Interviewer: What is the target?

Designer: Small ribosomal subunit protein bS6 from Acidithrix. The site spans its strands and neighbouring helices, and the binder is an antibody Fv. All structures and outcomes here are computed, and none is confirmed by experiment.

Interviewer: The target sequence is: MEPLGNQGPEEEYILLRPYELMVILDSRLNDSDSDGIITRVLDLLRKDGNVGRIDRWGRRKLAYEINKVSEGNYSIIEFASTPATVTEISRILSISDGVLRHKIIRLPERIAGRVLAKEALAQE

The starting Fv is: VH: EVKLEESGGGLVQPGGSMKLSCVASGIDFEVYRLSWVRQSPEKGLEWVAEIYLNRFEPATHYAASVKGRFTISRDDSKSSVYLQMNNLRPEDTGIYYCTTDLFFFYGSNYWGQGTSLTVSS VL: DIVLTQSPASLAVSLGQRATISCRASESLEISGVTQINWFQQRPGQPPKLLIYAVSNLASGVPARFSGSGSGTDFSLNIHPMEEDDTAMYFCQQSFYFPRTFGGGTKLEIK

In silico complex, binder last:
């Protein structure tokens, strides 16, 4: 079941949009500190959103140096969330030591419809 | 009805080349990530290669045993994924399956029937 | 590479009883409860079919007598009650890291 043409606060389901976060962490971080940064993002998502999957790409060369490093630890996090939560995630990652780069992309509307339908079914 | 159909397998000598194709129908192909998985009695199920959606930078991934020899590619206009296999070895012998997952919703998983590859002199 | 060790390699279960298949990973496969361990069924002459994704979620059309559980490095697939149609090979798979890896498989049959 998908919301149709009405986004008011009185709808039965929270309107979520699908996003992809690419986060590149300093490869010199130990696993505990690295995973700790990811966990903070997941904790925020659990309050107001839904985590899809995490895809651990591992260490990869950067296209160009960031903070005098040429390598980073890539993770892709697929999630659904409100725009406000996306803004908060971006803010936290921007000020987090050990985050070399992050990028959040809103996914195509075709995928958005499927995420909303899955979320609605999960709440029943 | 979702249908994945592999083709291009057969008998080839060691050192030879072969190209596998997989054509999909019944899905919105361009929002699926695609993989090749092979199966043999000796090694069981073995993931070979994976390609993400074209909207992402070409994010391709390979098993170590095939890296540098195999190339995965996709053509969304033909709803097709390909596996170019070069410098084939006897240990590449097996049934090759095309598989696909909906990006973000991995519970939407489909497999073809497989195509057989034999690398032998 | 993540090694998945399945046990047992072969299992015979009476109709109506419980079948339990274990899958142990060589490294932890989760961050804060998010993981990607999947289970596949392969009947003779057929390709694998997804049963369970992300530890415990039933794939579409899969009967509720299949269930999955686990965390960290230890995961299991349960079938209860066992039915004749469940005679097949079963594989666990992790898709949390590259390369994706499969367990060695478990042959399940009626006792």
């Amino acid at each position: 079941m998908e919301p149709l043409g009405n986004q008011g606060p009185e709808e039965e389901y929270i309107l979520l949009r699908p996003y992809e976060l690419m986060v590149i962490l300093d490869s010199r971080l130990n696993d505990s500190d690295s995973d700790g940064i990811i966990t903070r993002v997941l904790d925020l998502l659990r309050k107001d959103g839904n985590v899809g999957r995490i895809d651990r790409w591992g260490r990869r060369k950067l296209a160009y140096e960031i903070n005098k490093v040429s390598e980073g630890n890539y993770s892709i996090i697929e999630f659904a969330s409100t725009p406000a939560t996306v803004t908060e995630i971006s803010r936290i990652l921007s000020i987090s030591d050990g985050v070399l780069r992050h990028k959040i992309i809103r996914l195509p509307e075709r995928i958005a419809g499927r995420v909303l339908a899955k979320e609605a079914l999960a709440q029943e | 009805e979702v249908k994945l159909e592999e083709s291009g397998g057969g008998l080839v000598q060691p050192g030879g080349s072969m190209k596998l194709s997989c054509v999909a129908s019944g899905i919105d192909f361009e929002v699926y990530r695609l993989s090749w998985v092979r199966q043999s009695p000796e090694k069981g199920l073995e993931w070979v290669a994976e390609i993400y959606l074209n909207r992402f930078e070409p994010a391709t991934h390979y098993a170590a045993s095939v890296k540098g020899r195999f190339t995965i590619s996709r053509d969304d206009s033909k709803s097709s994924v390909y596996l170019q296999m070069n410098n084939l070895r006897p240990e590449d012998t097996g049934i090759y399956y095309c598989t696909t997952d909906l990006f973000f919703f991995y519970g939407s998983n489909y497999w073809g029937q497989g195509t057989s590859l034999t690398v032998s002199s | 590479d993540i090694v998945l060790t399945q046990s047992p390699a072969s299992l015979a279960v009476s109709l109506g009883q419980r079948a339990t298949i274990s899958c142990r990973a060589s490294e932890s496969l989760e961050i804060s409860g998010v993981t990607q361990i999947n289970w596949f069924q392969q009947r003779p002459g057929q390709p694998p079919k997804l049963l369970i994704y992300a530890v415990s979620n039933l794939a579409s059309g899969v009967p509720a007598r299949f269930s999955g559980s686990g965390s960290g490095t230890d995961f299991s697939l349960n079938i209860h009650p066992m039915e004749e149609d469940d005679t097949a090979m079963y594989f666990c798979q992790q898709s949390f890291y590259f390369p994706r890896t499969f367990g060695g498989g478990t042959k399940l049959e009626i006792k």

How do we name residues?

Designer: Binder residues carry HC or LC, for heavy or light chain, and the rest are the target's. Numbering is sequential along each chain.

Interviewer: What do LC I31F and LC F96L do?

Designer: LC Ile31, in CDR-L1, touches Asp35, Ile38 and Arg56, while LC Phe96, in CDR-L3, touches Ile54 and Arg56. The candidate is a better predicted binder than the start and becomes the running best. The pose shifts, LC Phe31 also reaches Leu42 and Ile54, and LC Leu96 keeps a backbone hydrogen bond to Arg56. The ring may cover this hydrophobic patch more fully, though neither substitution is isolated.

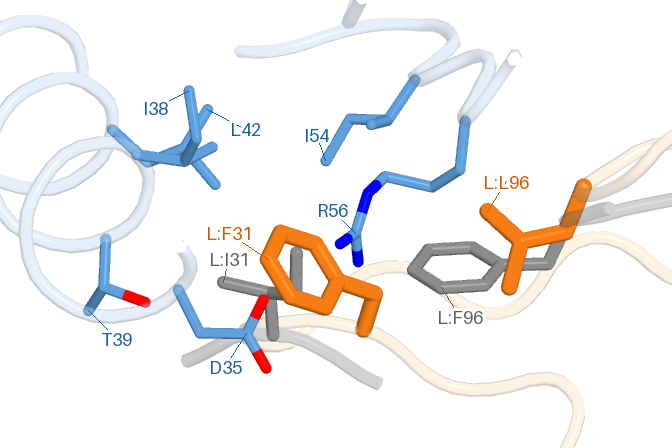
LC I31F and LC F96L near Ile38, Leu42, Ile54 and Arg56, with old side chains gray, new ones orange and target residues blue. These views use one predicted model apiece and draw its polar contacts as dashes; a bond that most other predictions lack is treated as absent in the text.

Interviewer: And HC E57D, in CDR-H2?

Designer: HC Glu57 lies against Tyr64 and hydrogen-bonds to Tyr74. Predicted binding is about the same, so the running best stays. The shorter aspartate forms a salt bridge with Arg101 instead, apparently an even trade.

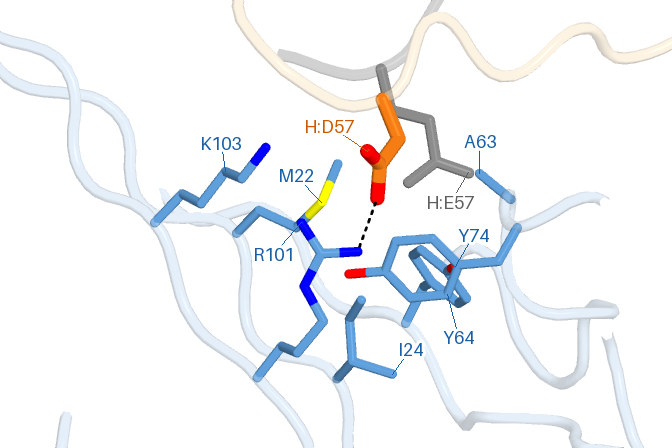
HC E57D near Tyr64, Tyr74 and Arg101.

Interviewer: What about HC V31M with LC F31Y?

Designer: HC Val31, in CDR-H1, touches Pro108, and LC Phe31 covers the patch around Leu42. This is a far poorer predicted binder and is dropped. The methionine adds Leu107 and Ile111; the tyrosine hydrogen-bonds to Asp35 but loses Leu42. HC Tyr52 also loses packing against Glu20 and Met22. Either larger side chain might unsettle the fit.

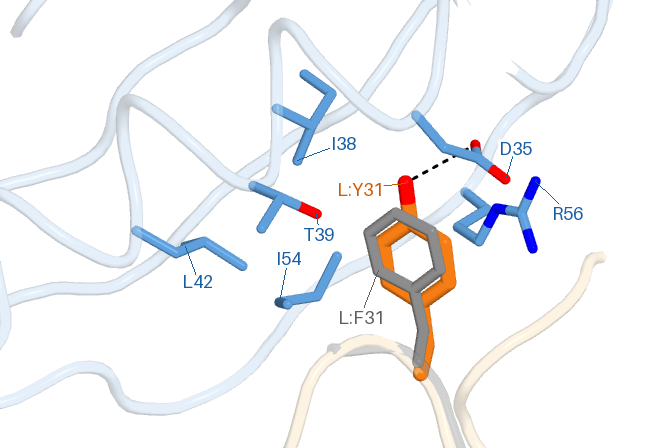
LC F31Y near Asp35, Ile38 and Leu42.

Interviewer: How does HC E57I fare with LC R100H?

Designer: HC Glu57 meets Tyr64 and Tyr74, and LC Arg100, in CDR-L3, pairs with Asp55 close to the like-charged Arg53. The prediction hardly moves, and neither is kept. In a shifted pose, the isoleucine touches Met22 and the histidine hydrogen-bonds to Asp55. Less repulsion may offset the lost salt bridge.

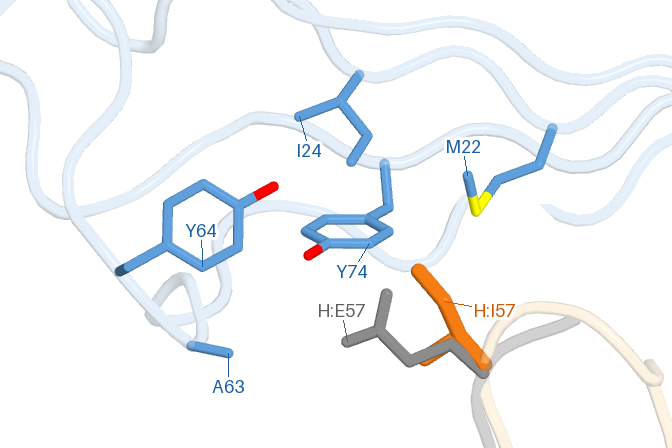
HC E57I near Met22, Tyr64 and Tyr74.

Interviewer: What happens with HC F103R, in CDR-H3?

Designer: HC Phe103 rests against Glu78. The substitution gives a better predicted binder, our new running best. Arginine forms salt bridges with Glu20 and Glu78 and touches Leu107. A positive charge probably suits these acidic strand residues better than a nonpolar ring.

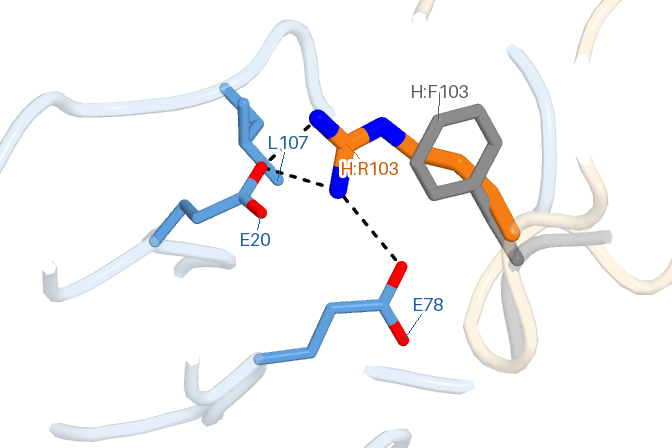
HC F103R near Glu20, Glu78 and Leu107.

Interviewer: And HC F105D with LC S60P?

Designer: HC Phe105, in CDR-H3, nestles among Val51, Gly52, Glu78, Phe79, Ala80 and Val115. LC Ser60, in CDR-L2, has no lasting contact. Together they make a poorer predicted binder and are discarded. The aspartate only grazes Ile111, and the proline stays clear of the target. Losing the ring from a largely nonpolar surface is the likelier cause, though proline could contribute.

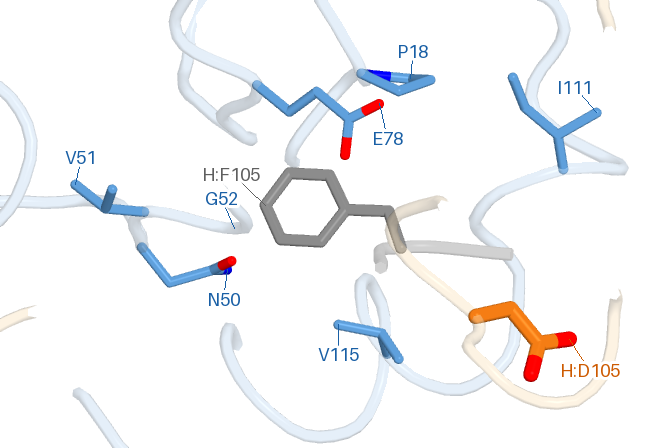
HC F105D near Val51, Gly52, Glu78 and Val115.

Interviewer: What does HC Y106S do?

Designer: HC Tyr106, also in CDR-H3, touches Ile111. The candidate is comparable in predicted binding, so tyrosine stays. Serine brings hydrogen bonds to the backbone of Ile111 and Ala112, while HC Leu102 loses its bond to Arg53. The ring seems dispensable.

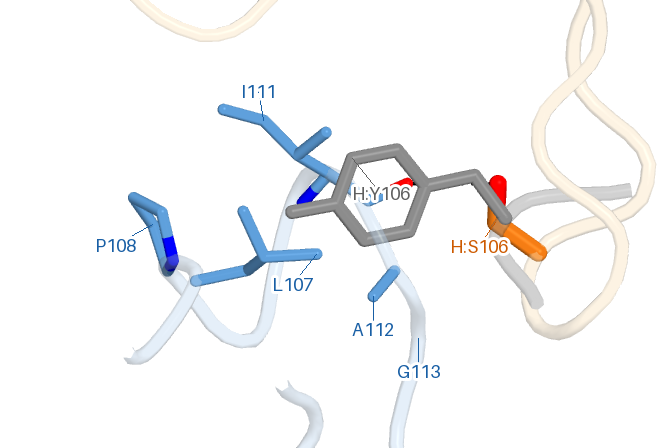
HC Y106S near Ile111 and Ala112.

Interviewer: How about HC E57G with LC F31I?

Designer: HC Glu57 hydrogen-bonds to Tyr74, and LC Phe31 spans Asp35, Ile38, Leu42, Ile54 and Arg56. A poorer predicted binder results, and the running best holds. Glycine makes no lasting contact, and isoleucine retains only Ile54 and Arg56. Lost helix coverage may matter more, since HC position 57 tolerates other substitutions, but glycine could also loosen its loop.

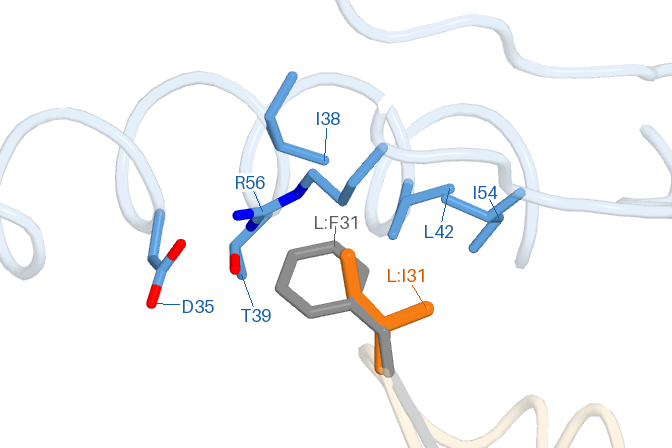
LC F31I near Ile38, Leu42, Ile54 and Arg56.

Interviewer: And HC F56N with LC S60E?

Designer: HC Phe56, in CDR-H2, lies across Glu20, Met22, Lys103 and Ile105; LC Ser60 is off the interface. Predicted binding stays level, and neither is adopted. The asparagine touches Lys103 and hydrogen-bonds to it through the backbone, while the glutamate brushes Arg114. New packing by HC Leu53 against Ile105 may help compensate for the ring.

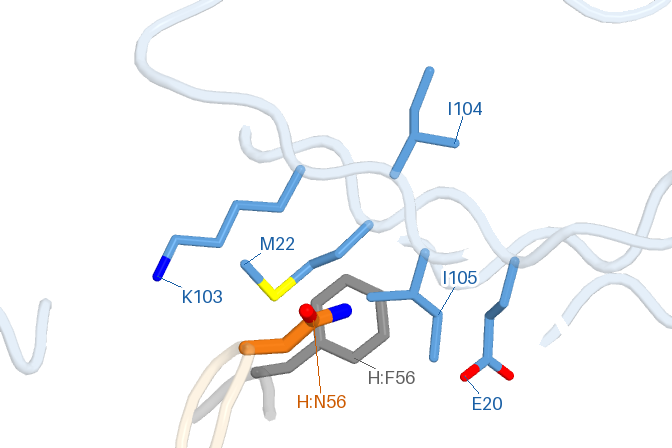
HC F56N near Glu20, Met22, Lys103 and Ile105.

Interviewer: What about HC L102M?

Designer: The backbone of HC Leu102, in CDR-H3, hydrogen-bonds to Arg53. The result is an equivalent predicted binder, so leucine remains. Methionine keeps that bond, presumably because it depends little on the side chain.

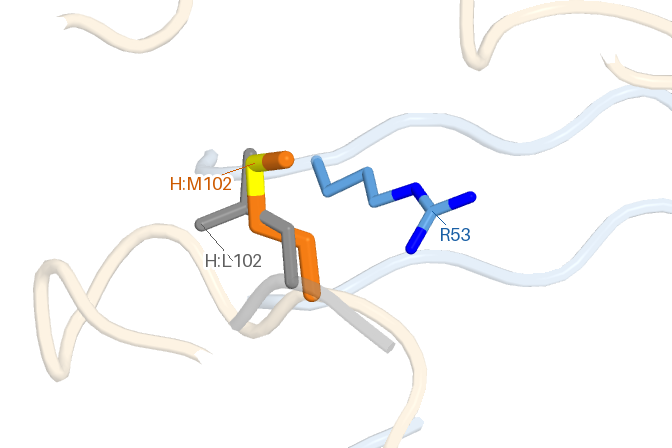
HC L102M near Arg53.

Interviewer: What comes of combining HC Y52A, LC F31L and LC Y53F?

Designer: HC Tyr52, in CDR-H2, hydrogen-bonds to Glu20 and touches Met22, Trp57 and Ile76. LC Phe31 covers its patch, and the framework's LC Tyr53 has no lasting contact. The combination is set aside as a far poorer predicted binder. Alanine keeps only Trp57, leucine keeps only Ile54 and Arg56, and LC Phe53 stays out of contact. Removing both interface rings probably costs too much packing, though their shares are unknown.

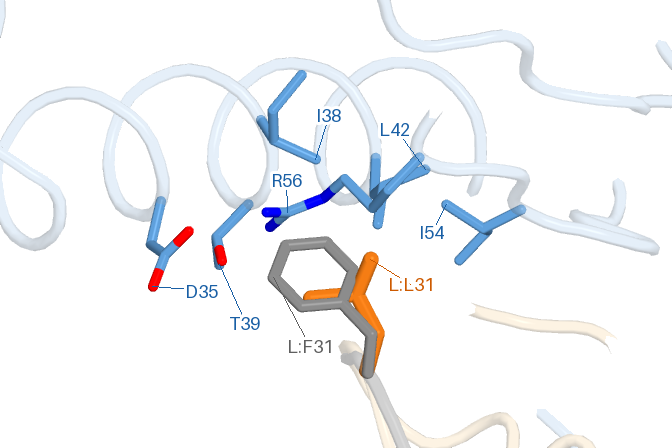
LC F31L near Ile38, Leu42, Ile54 and Arg56.

Interviewer: And HC Y52W alone?

Designer: It replaces that same tyrosine beside Glu20 and Met22. Tryptophan makes a poorer predicted binder and is not kept. It touches Trp57, Tyr74 and Ile76 but loses Glu20 and Met22, and the salt bridge from HC Arg103 to Glu78 disappears. The site seems to suit tyrosine's size and hydroxyl.

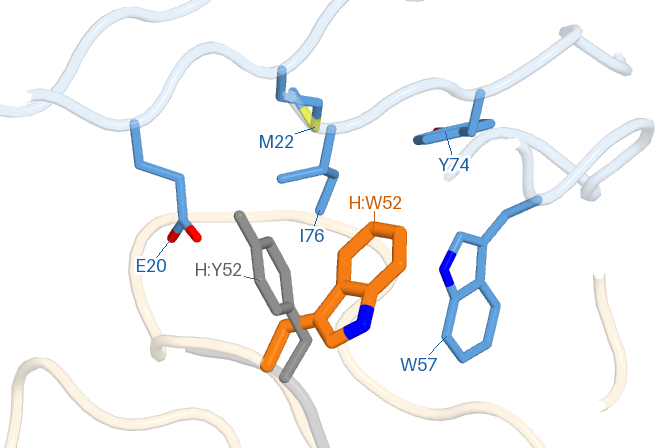
HC Y52W near Glu20, Met22, Trp57, Tyr74 and Ile76.

Interviewer: How do HC Y106S, LC V34Y and LC F98M do together?

Designer: HC Tyr106 touches Ile111, LC Val34 in CDR-L1 touches Ile54, and LC Phe98 in CDR-L3 touches Trp57. This candidate is a better predicted binder, and all three enter the running best. LC Tyr34 extends over Leu42, Arg46, Val51 and Ile54, the methionine retains Trp57, and the serine skims Ile111. Serine alone makes little difference, so the tyrosine's wider coverage is a plausible, though unisolated, explanation.

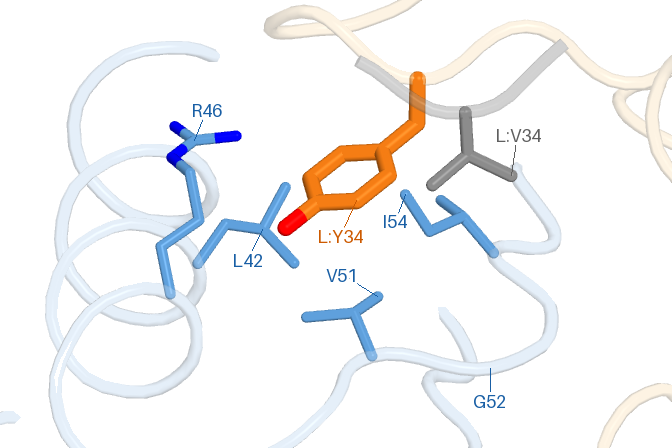
LC V34Y near Leu42, Arg46, Val51 and Ile54.

Interviewer: And HC S106D?

Designer: HC Ser106 only skims Ile111. Predicted binding is essentially unchanged, so serine stays. Aspartate brushes Arg110 and Ile111 without forming a salt bridge, suggesting a peripheral position.

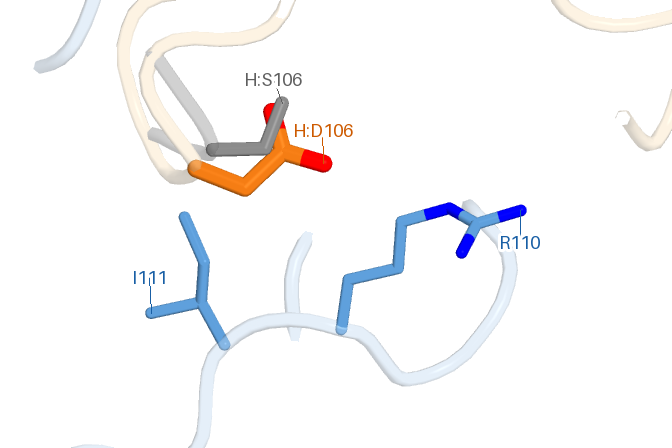
HC S106D near Arg110 and Ile111.

Interviewer: What about LC S32D with LC Y97L?

Designer: LC Ser32, in CDR-L1, hydrogen-bonds to Thr39 and Arg46, and LC Tyr97, in CDR-L3, lies against Arg56. The pair gives a similar predicted binder and is not retained. Aspartate gains a salt bridge with Arg46 but sits near Asp43, while leucine scarcely reaches Arg56. Gains and losses may cancel.

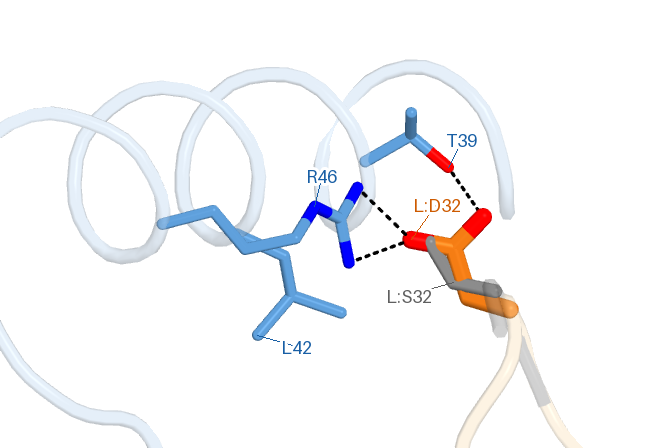
LC S32D near Thr39, Leu42 and Arg46.

Interviewer: Which design is best overall?

Designer: The one carrying HC F103R and Y106S with LC I31F, V34Y, F96L and F98M. It is a far better predicted binder than the start, with a confidently modelled interface.

Its sequence is: VH: EVKLEESGGGLVQPGGSMKLSCVASGIDFEVYRLSWVRQSPEKGLEWVAEIYLNRFEPATHYAASVKGRFTISRDDSKSSVYLQMNNLRPEDTGIYYCTTDLRFFSGSNYWGQGTSLTVSS VL: DIVLTQSPASLAVSLGQRATISCRASESLEFSGYTQINWFQQRPGQPPKLLIYAVSNLASGVPARFSGSGSGTDFSLNIHPMEEDDTAMYFCQQSLYMPRTFGGGTKLEIK

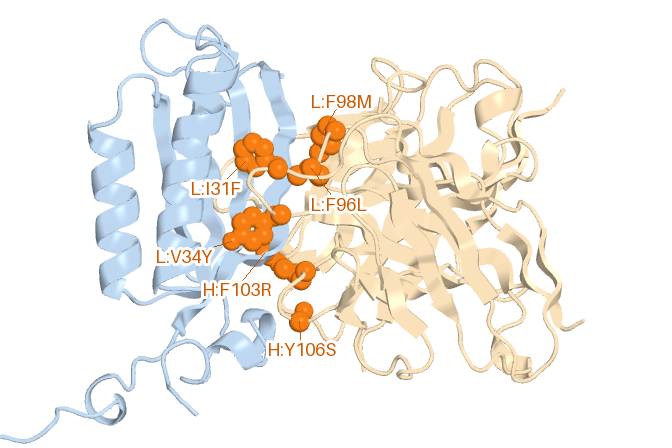
The whole final complex, with the target pale blue, the binder pale orange and side chains that differ from the start as orange spheres.

Interviewer: What does this target want from a binder?

Designer: The predictions favor arginine at HC 103, facing Glu20 and Glu78, and tyrosine at HC 52, bonding to Glu20 beside Met22. With less certainty, because these change alongside other positions, they favor phenylalanine at LC 31 and tyrosine at LC 34 over the hydrophobic patch around Leu42, and phenylalanine at HC 105 between Val51 and Val115. HC 56, 57, 102 and 106 tolerate some variation. The predictions argue against shrinking the rings at HC 52 and LC 31, putting an acid at HC 105, or assuming that a larger ring or an extra hydrogen bond will help.